# Tuning a nanobody against a YlxR domain-containing protein

Our target was a YlxR domain-containing protein from Actinomycetota.

Target sequence: MNPVRTCIGCRSRSQKNVLLRIVSVDSQVVVDVNAVLPGRGAWIHPTRACFDSAVKRRAFGRAFRVSSSLDTQPLENRLNG

Starting nanobody, numbered sequentially along the chain: DVQLVESGGGLVQPGGSLRLSCAASGFTGSIEVMGWFRQAPGKEREFIGAIIWSSGSTFYAVSVKGRFTISRDNSKNTLYLQMNSLRPEDTAVYYCAAFVYDRSTRKDSLYWGQGTLVTVSS

This is the structural model for those sequences.
Amino acid sequence: MNPVRTCIGCRSRSQKNVLLRIVSVDSQVVVDVNAVLPGRGAWIHPTRACFDSAVKRRAFGRAFRVSSSLDTQPLENRLNG
Amino acid sequence: DVQLVESGGGLVQPGGSLRLSCAASGFTGSIEVMGWFRQAPGKEREFIGAIIWSSGSTFYAVSVKGRFTISRDNSKNTLYLQMNSLRPEDTAVYYCAAFVYDRSTRKDSLYWGQGTLVTVSS
């Protein structure tokens, strides 16, 4: 069975293989698909819709338990389309 | 495919300094992150630090913060690790790693170098 995770953008449950694993490092959101970087992981569909939803709802800060603003440009560069 | 070639390892006394280089070549995607890891005999590979290629922002493991500095040279696709105030516990094989994204195939790849040995001993 493939593990299932919740997308922080749309809040739908999906298999891990369609989601991007992301971490927060030095106030930046970075893709870490092989889970080799330190830090708490979160999962998101690599789509504009899910990214925009996560930004609007401030989901990145909640997922990583940070109150400061995060630079999401590294993730934004990775969206499909 | 991306090739990563580390250099600069060697024998150094405690308190000394050493600079490692990692030359990246052959990549067809974009480098997103490059970083340094190390592995001492009988231990698991340990994260040392990394740089986000586009912004130049760096981050480090607590064990090396303040002693090690990561930098890059974009024109040469080369990653550096400046190691200062070296201790015997820094003895390990040091590995360069590259996180590469190919937008055309939408594939993430993690590439590793072959490693360079650093020995800190009196």
């Amino acid at each position: 069975m493939n593990p299932v995770r919740t997308c922080i953008g749309c809040r739908s449950r999906s298999q891990k293989n369609v989601l991007l694993r992301i971490v927060s490092v030095d106030s930046q959101v970075v893709v870490d698909v092989n889970a080799v970087l330190p830090g708490r992981g979160a999962w998101i569909h690599p789509t504009r819709a899910c990214f925009d939803s996560a930004v609007k709802r401030r989901a990145f800060g909640r997922a990583f338990r940070v109150s400061s603003s995060l630079d999401t440009q590294p993730l934004e560069n990775r969206l499909n389309g | 495919d991306v090739q990563l070639v580390e250099s600069g390892g060697g024998l150094v006394q405690p308190g000394g300094s050493l600079r490692l280089s990692c030359a990246a070549s052959g990549f067809t995607g974009s480098i997103e992150v490059m970083g340094w890891f190390r592995q001492a005999p009988g231990k698991e590979r340990e994260f040392i630090g990394a740089i986000i290629w586009s912004s130049g922002s760096t981050f480090y493991a607590v064990s090396v913060k303040g002693r090690f500095t990561i930098s890059r040279d974009n024109s040469k696709n080369t990653l550096y690790l400046q190691m200062n105030s070296l201790r015997p516990e820094d003895t390990a094989v040091y590995y360069c790693a590259a996180f590469v994204y190919d937008r055309s195939t939408r594939k993430d790849s993690l590439y590793w170098g072959q490693g360079t040995l650093v020995t800190v001993s009196s």

Every structure and every change in binding described here was predicted by computation, and none was measured.

## 1. Ile52Leu/Leu110Arg

We began with two aliphatic binder residues: Ile52 in CDR2, which lay against the target's Gln28 and Val30, and Leu110 in CDR3, which rested on its Asn34 and Val36. Predicted affinity fell sharply, so the starting design remained our template, the best design so far. No reliable bound arrangement emerged. A charge beside a valine was a plausible culprit, though either substitution could have been responsible.

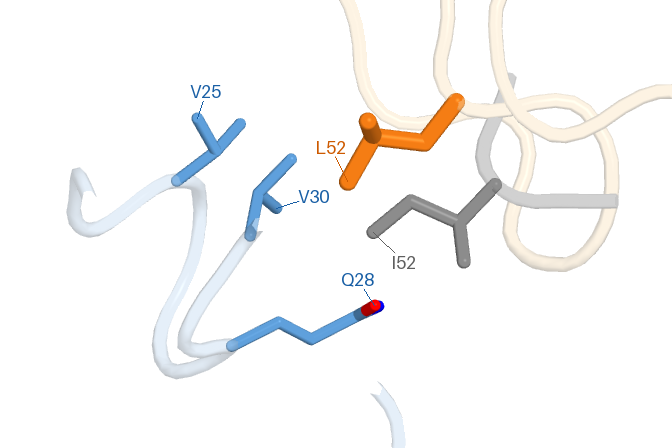
Ile52Leu beside target Val25, Gln28 and Val30, with the old side chain gray, the new one orange and the target's residues blue. Each close-up shows one of several predicted models, with close polar atoms joined by dashes; only those that persist from model to model count as bonds in the text.

## 2. Arg106Ile/Leu110Phe

Both substitutions lay in CDR3, where Arg106 only grazed target Asn80 and Gly81, and Leu110 covered target Asn34 and Val36. The pair was predicted to be strongly deleterious. With no dependable complex to inspect, we could not tell whether the lost arginine or the added ring mattered more.

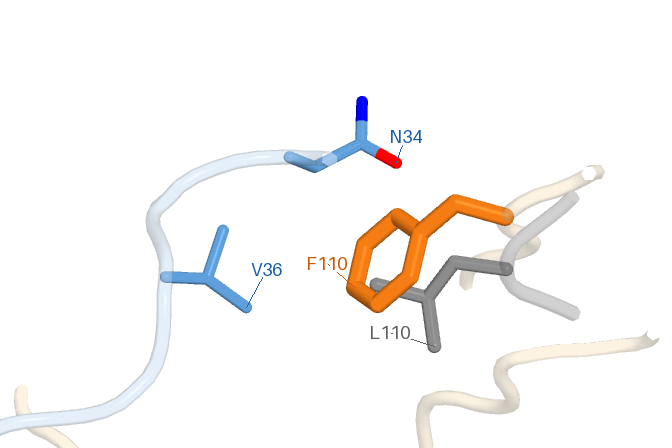
Leu110Phe next to target Asn34 and Val36.

## 3. Ser57Arg/Tyr101Gln

Ser57 in CDR2 hydrogen-bonded to target Gln28, while Tyr101 in CDR3 leaned on target Arg78. Here too, predicted affinity fell a long way, and the binder could not be placed with confidence. An aromatic ring offers arginine a broad face that glutamine lacks, and a long side chain may have fitted poorly where serine had been.

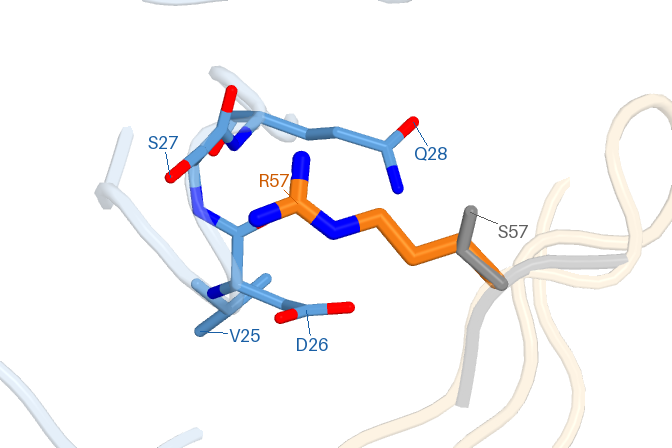
Ser57Arg, laid onto the template's pose, near target Val25, Asp26, Ser27 and Gln28.

## 4. Tyr101Asp/Leu110Thr

This mutant put smaller, more polar residues in place of the tyrosine on target Arg78 and the leucine on target Asn34 and Val36. It was predicted to be highly deleterious and gave no trustworthy complex. You might have expected aspartate to suit an arginine, but any attraction was presumably outweighed by the packing surface lost at the two sites.

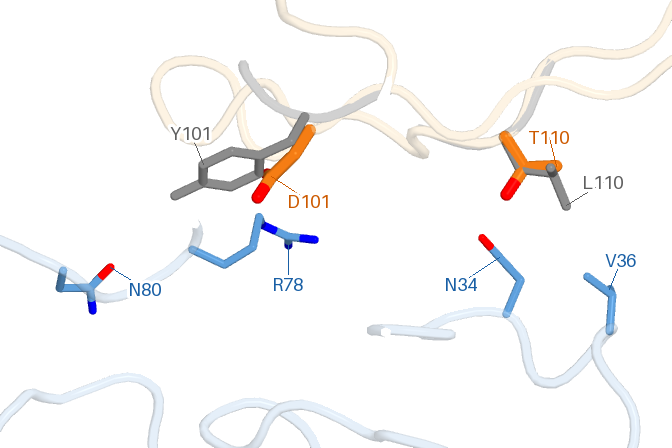
Tyr101Asp/Leu110Thr, overlaid on the template's pose, with target Asn34, Val36, Arg78 and Asn80.

## 5. Phe59Met/Asp108Asn

Phe59 in CDR2 touched target Val25. Asp108 in CDR3 sat against target Val33 and Arg78, forming a salt bridge with the latter. Predicted affinity fell. Met59 still reached Val25 and added target Pro38, but Asn108 held Arg78 by a hydrogen bond alone. Giving up the charge pair was the likelier cost, although the missing ring may have contributed.

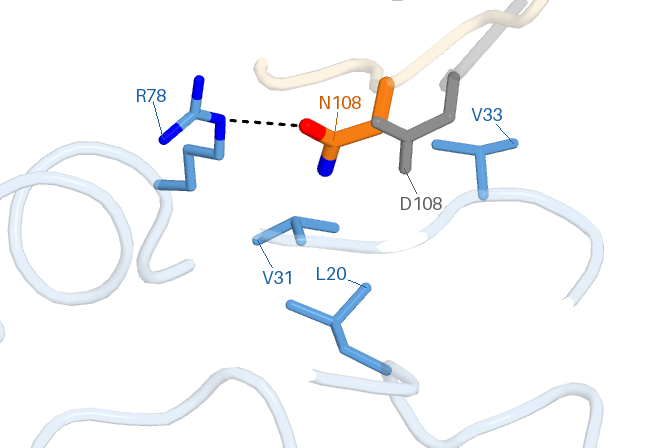
Asp108Asn among target Leu20, Val31, Val33 and Arg78.

## 6. Ile52Leu/Phe99Tyr

Next came Ile52 again, on target Gln28 and Val30, together with Phe99 in CDR3, on target Val36 and Leu37. The combination was predicted to be deleterious. Leu52 kept the same partners, whereas Tyr99 moved to target Asp32 and bonded to the backbone of target Val33. The binder's framework Phe37 also lost hold of Val36. The hydroxyl seemed to have bought a polar contact at the expense of hydrophobic packing.

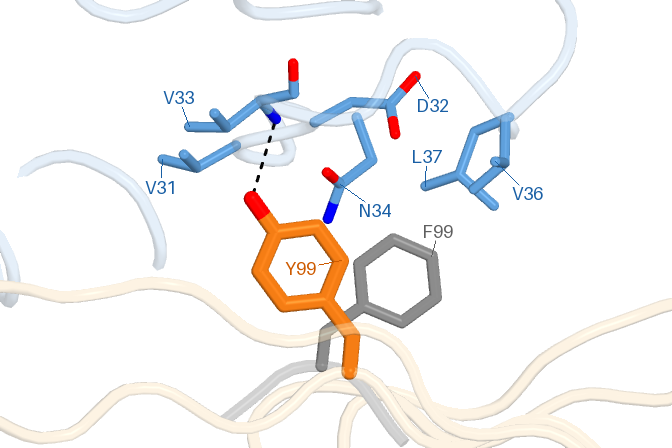
Phe99Tyr alongside target Asp32, Val33, Val36 and Leu37.

## 7. Phe99Met/Tyr101Trp

Now two CDR3 aromatics changed together, Phe99 on target Val36 and Leu37, and Tyr101 on target Arg78. Predicted affinity rose, and this mutant became the template.

Met99 settled against target Asp32 and Leu37, and Trp101 stayed on Arg78. Binder Arg106 gained a hydrogen bond to the Arg78 backbone, while binder Ser55 lost its bond to target Gln28. A flexible methionine may have followed the target loop better, and an indole may have covered the arginine more fully, but we could not divide the credit.

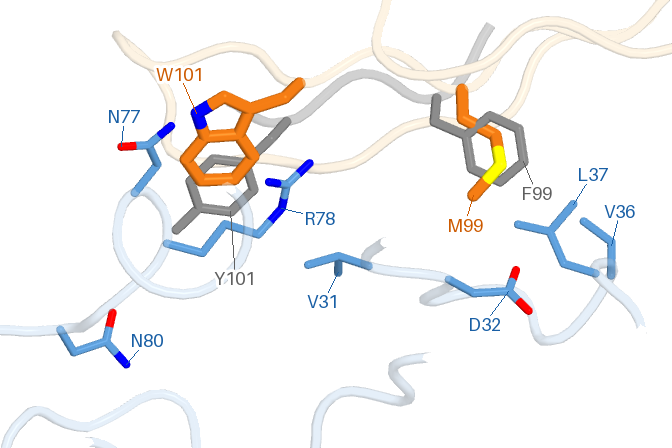
Phe99Met/Tyr101Trp with target Asp32, Val36, Leu37 and Arg78.

## 8. Ile52Leu/Leu110Arg

The first pair returned on the new template, where Ile52 touched target Val25, Gln28 and Val30, and Leu110 still met target Asn34 and Val36. Once more it was predicted to be severely deleterious, with no credible binding mode. Whatever had improved in CDR3 evidently could not make up for these substitutions.

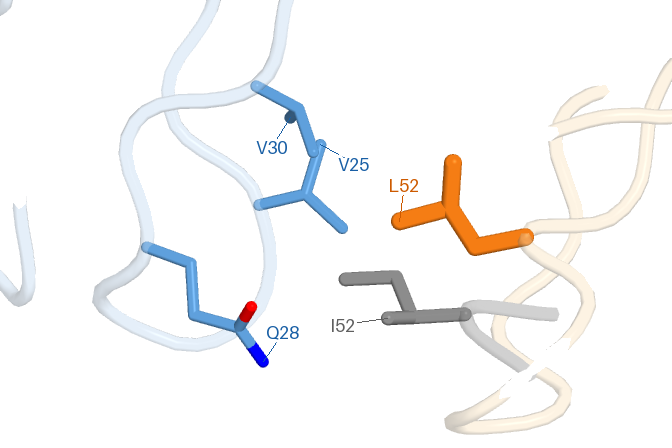
Ile52Leu facing target Val25, Gln28 and Val30.

## 9. Ser54Tyr/Ser57Leu

Two CDR2 serines grew larger here. Ser54 had only brushed target Gln28, and Ser57 by now lay against target Asp26. The result was a fall in predicted affinity.

Tyr54 reached out to bond with target Asp71 and touch Gln73 and Pro74, and Leu57 contacted Asp26 and Gln28. Binder Ser55 and Arg103 picked up hydrogen bonds too. But binder Ile52 left target Val25, and Arg106 released the backbone of target Arg78 and Leu79. The new contacts may have drawn the binder away from more valuable ones.

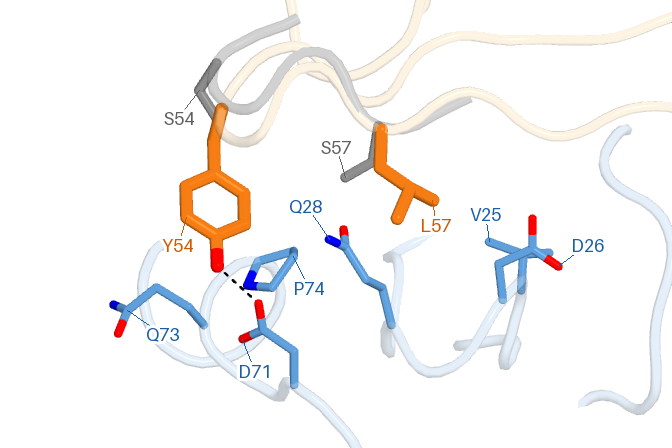
Ser54Tyr/Ser57Leu, with the old binder laid onto the new pose, near target Asp26, Gln28, Asp71, Gln73 and Pro74.

## 10. Phe59Trp/Leu110Phe

This mutant enlarged two hydrophobic residues, Phe59 on target Val25 and Leu37, and Leu110 on target Asn34 and Val36. It was predicted to be beneficial, and both substitutions entered the template.

Trp59 kept the old partners, while Phe110 and Met99 each added target Val33. Binder Ser55 and Ser57 regained their bonds to target Gln28. Fuller coverage of nonpolar surface was a reasonable explanation. Recall that Phe110 also appeared in the second mutant, which now cast suspicion on Arg106Ile, although the template had changed in between.

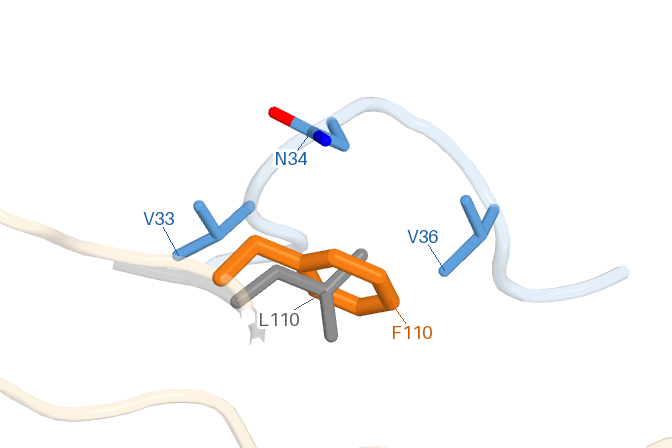
Leu110Phe against target Val33, Asn34 and Val36.

## 11. Met99Val/Phe110Met

These two binder residues shared one target loop, Met99 touching its Asp32, Val33 and Leu37, and Phe110 its Val33, Asn34 and Val36. Predicted affinity fell steeply, and no convincing complex was found. Short, branched valine may have lacked methionine's reach, just as the neighbouring contact was losing its ring.

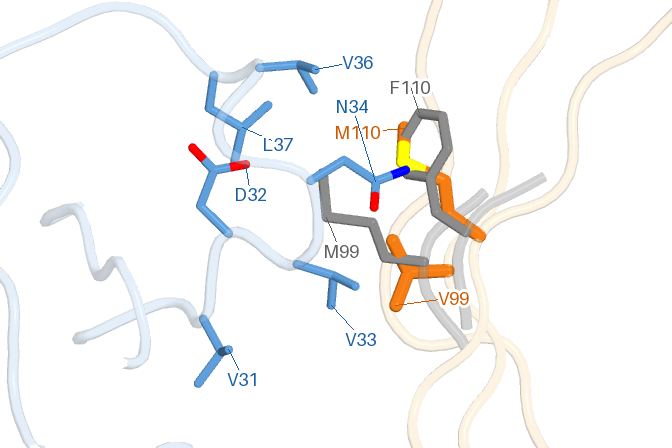
Met99Val/Phe110Met along target Asp32, Val33, Asn34, Val36 and Leu37.

## 12. Ser55Leu/Arg106Gln

Ser55 in CDR2 bonded to target Gln28, and Arg106 bonded to target Asn80 and the backbone of Arg78 and Leu79. Replacing both was predicted to be very deleterious, and the binder's position became uncertain. Leucine has no hydroxyl, and glutamine is shorter than arginine with fewer donors, so two separate polar anchors probably weakened at once.

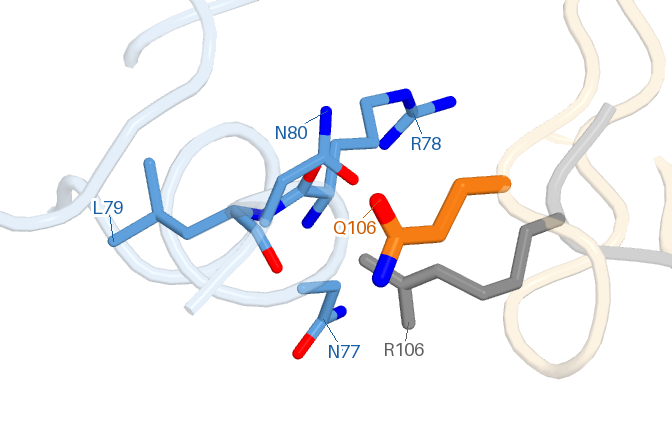
Arg106Gln, placed on the template's pose, by target Asn77, Arg78, Leu79 and Asn80.

## 13. Val33Trp/Ser57Lys

The binder's own Val33, in CDR1, scarcely reached target Val30, and Ser57 bonded to target Gln28. With these substitutions, predicted affinity fell.

The new contacts looked attractive: Trp33 met target Val30, Val36 and Leu37 and bonded to the Val31 backbone, and Lys57 formed a salt bridge with target Asp26. However, both serine bonds to Gln28 were gone, and binder Met99 came off Leu37. Perhaps the larger residues displaced more than they supplied.

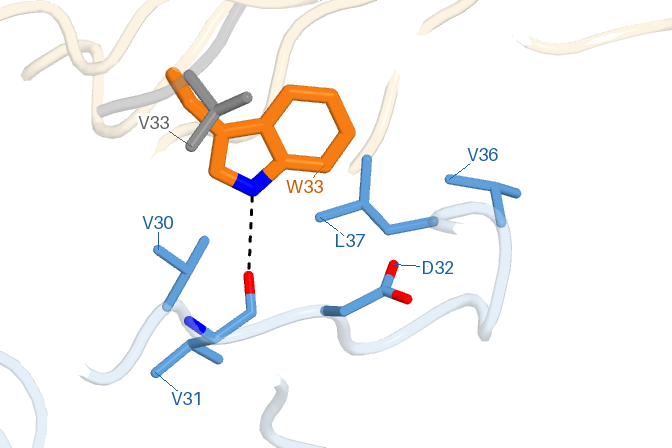
Binder Val33Trp amid target Val30, Val31, Val36 and Leu37.

## 14. Trp53Leu/Phe110Leu

Trp53 in CDR2 had no lasting contact with the target. Phe110, on target Val33, Asn34 and Val36, went back to its original leucine. The mutant was predicted to be beneficial and took over as the template.

Leu53 likewise found no regular partner, Leu110 kept those of phenylalanine, and binder Ser57 gained a bond to target Asp26. These contacts did not really explain the gain, though CDR2 may have settled differently. They did suggest that position 110 needed no ring, and that Trp59 may have mattered more in the tenth mutant.

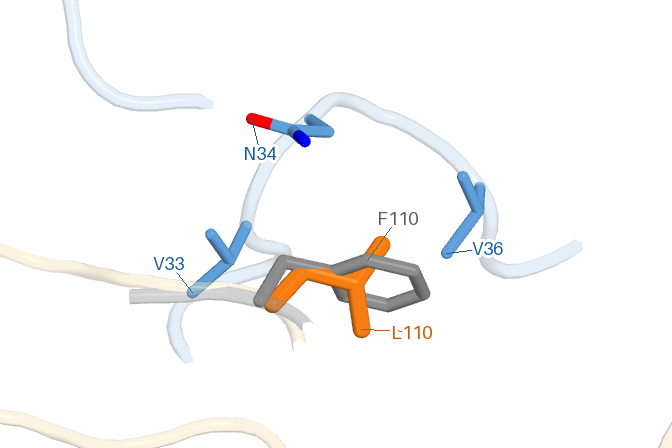
Phe110Leu beside target Val33, Asn34 and Val36.

## 15. Trp101Lys/Asp108Gln

Both residues engaged target Arg78, Trp101 through packing and Asp108 through a salt bridge, and the aspartate also touched target Val33. A large fall in predicted affinity followed. Lys101 merely skimmed target Asn77, and Gln108 turned to the backbone of target Val31 and Val33. Binder Glu32 in CDR1 lost its own salt bridge to Arg78 as well. Removing a ring and an acid while adding a positive charge likely left that arginine poorly accommodated.

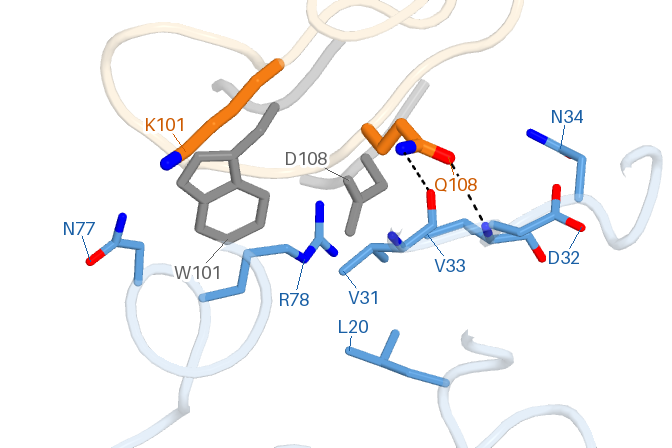
Trp101Lys/Asp108Gln with target Val31, Val33, Asn77 and Arg78.

## 16. Arg106Phe/Asp108Glu

Arg106 supplied hydrogen bonds to target Arg78, Leu79 and Asn80, while Asp108 paired with Arg78 and touched target Val33. This change was predicted to be strongly deleterious. Phe106 lay along the same stretch without bonding to it. Glu108 bonded to the Val33 backbone instead of forming the salt bridge, and binder Met99 and Leu110 slipped off that valine. Apparently a negative charge at 108 did not by itself secure the bridge.

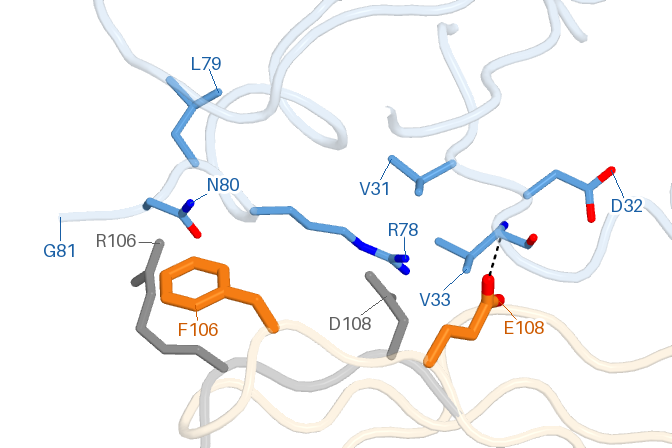
Arg106Phe/Asp108Glu near target Val33, Arg78, Leu79 and Asn80.

## 17. Val33Tyr/Arg106Leu

Binder Val33 made only glancing contact with target Val30, whereas Arg106 held the target from Arg78 to Asn80. Predicted affinity fell heavily. Tyr33 packed against target Val30 and Leu37, but Leu106 found no consistent partner, and binder Met99 lost target Asp32 and Leu37. The missing arginine bonds probably hurt, and for a second time a ring at binder position 33 seemed to compete with Met99.

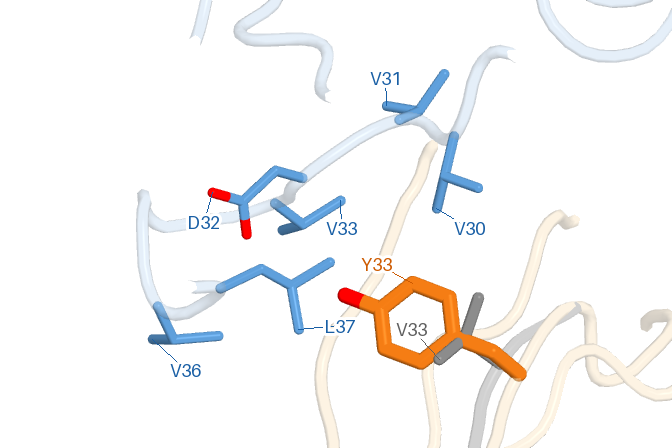
Binder Val33Tyr close to target Val30, Asp32 and Leu37.

## 18. Ile52Leu/Met99Tyr

Ile52 rested on target Val25, Gln28 and Val30, and Met99 on target Asp32, Val33 and Leu37. The substitutions were predicted to be highly deleterious. Tyr99 kept methionine's partners and added target Val36, which binder Leu110 lost. Leu52 no longer reached Val30, and binder Ser55 and Ser57 let go of Gln28, although Ser54 bonded to it instead. Altered branching in CDR2 and crowding in CDR3 could both have contributed.

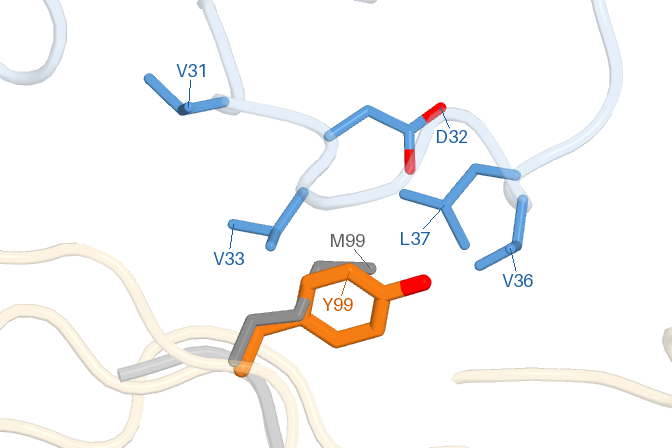
Met99Tyr against target Asp32, Val33, Val36 and Leu37.

## What the predictions favored

The best design was the fourteenth mutant, which differed from the start by Trp53Leu/Phe59Trp/Phe99Met/Tyr101Trp and was predicted to bind far better.

Final sequence: DVQLVESGGGLVQPGGSLRLSCAASGFTGSIEVMGWFRQAPGKEREFIGAIILSSGSTWYAVSVKGRFTISRDNSKNTLYLQMNSLRPEDTAVYYCAAMVWDRSTRKDSLYWGQGTLVTVSS

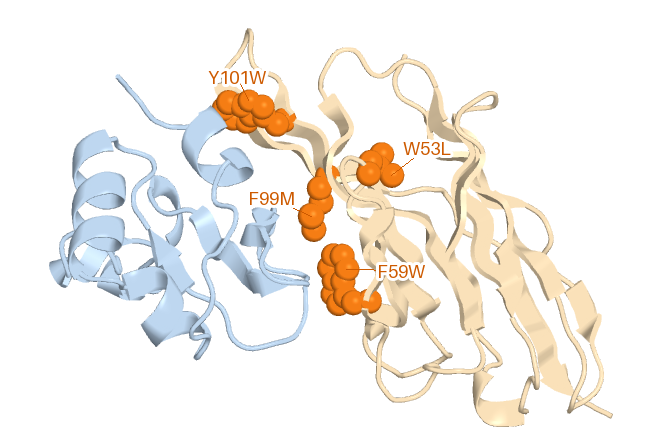
The whole final complex, with the target pale blue, the binder pale orange and the side chains that differ from the start as orange spheres.

So what did this target want? Substitutions always came in pairs, so preferences at single positions remained inferences. Around target Arg78, the predictions favored an aromatic face at binder position 101, with tryptophan in the best design, and salt bridges from Glu32 and Asp108. They also favored Arg106, bonding to the nearby target backbone and Asn80.

Along the target loop from Asp32 to Pro38, they favored hydrophobic cover from the binder: flexible methionine at 99, leucine or phenylalanine at 110, framework Phe37 and Phe47, and Trp59 spanning target Val25 and Leu37. Near target Gln28, they favored Ile52 for packing and small hydroxyl side chains at 55 and 57 for hydrogen bonds.

The changes to avoid, as far as these predictions went, were replacing binder Arg106 or Asp108, removing the ring at 101, and putting leucine at 52, tyrosine or valine at 99, or a polar residue at 110. Extra bulk at binder positions 33, 54, 55 or 57 also appeared only in mutants whose predicted affinity fell, even when it brought new contacts.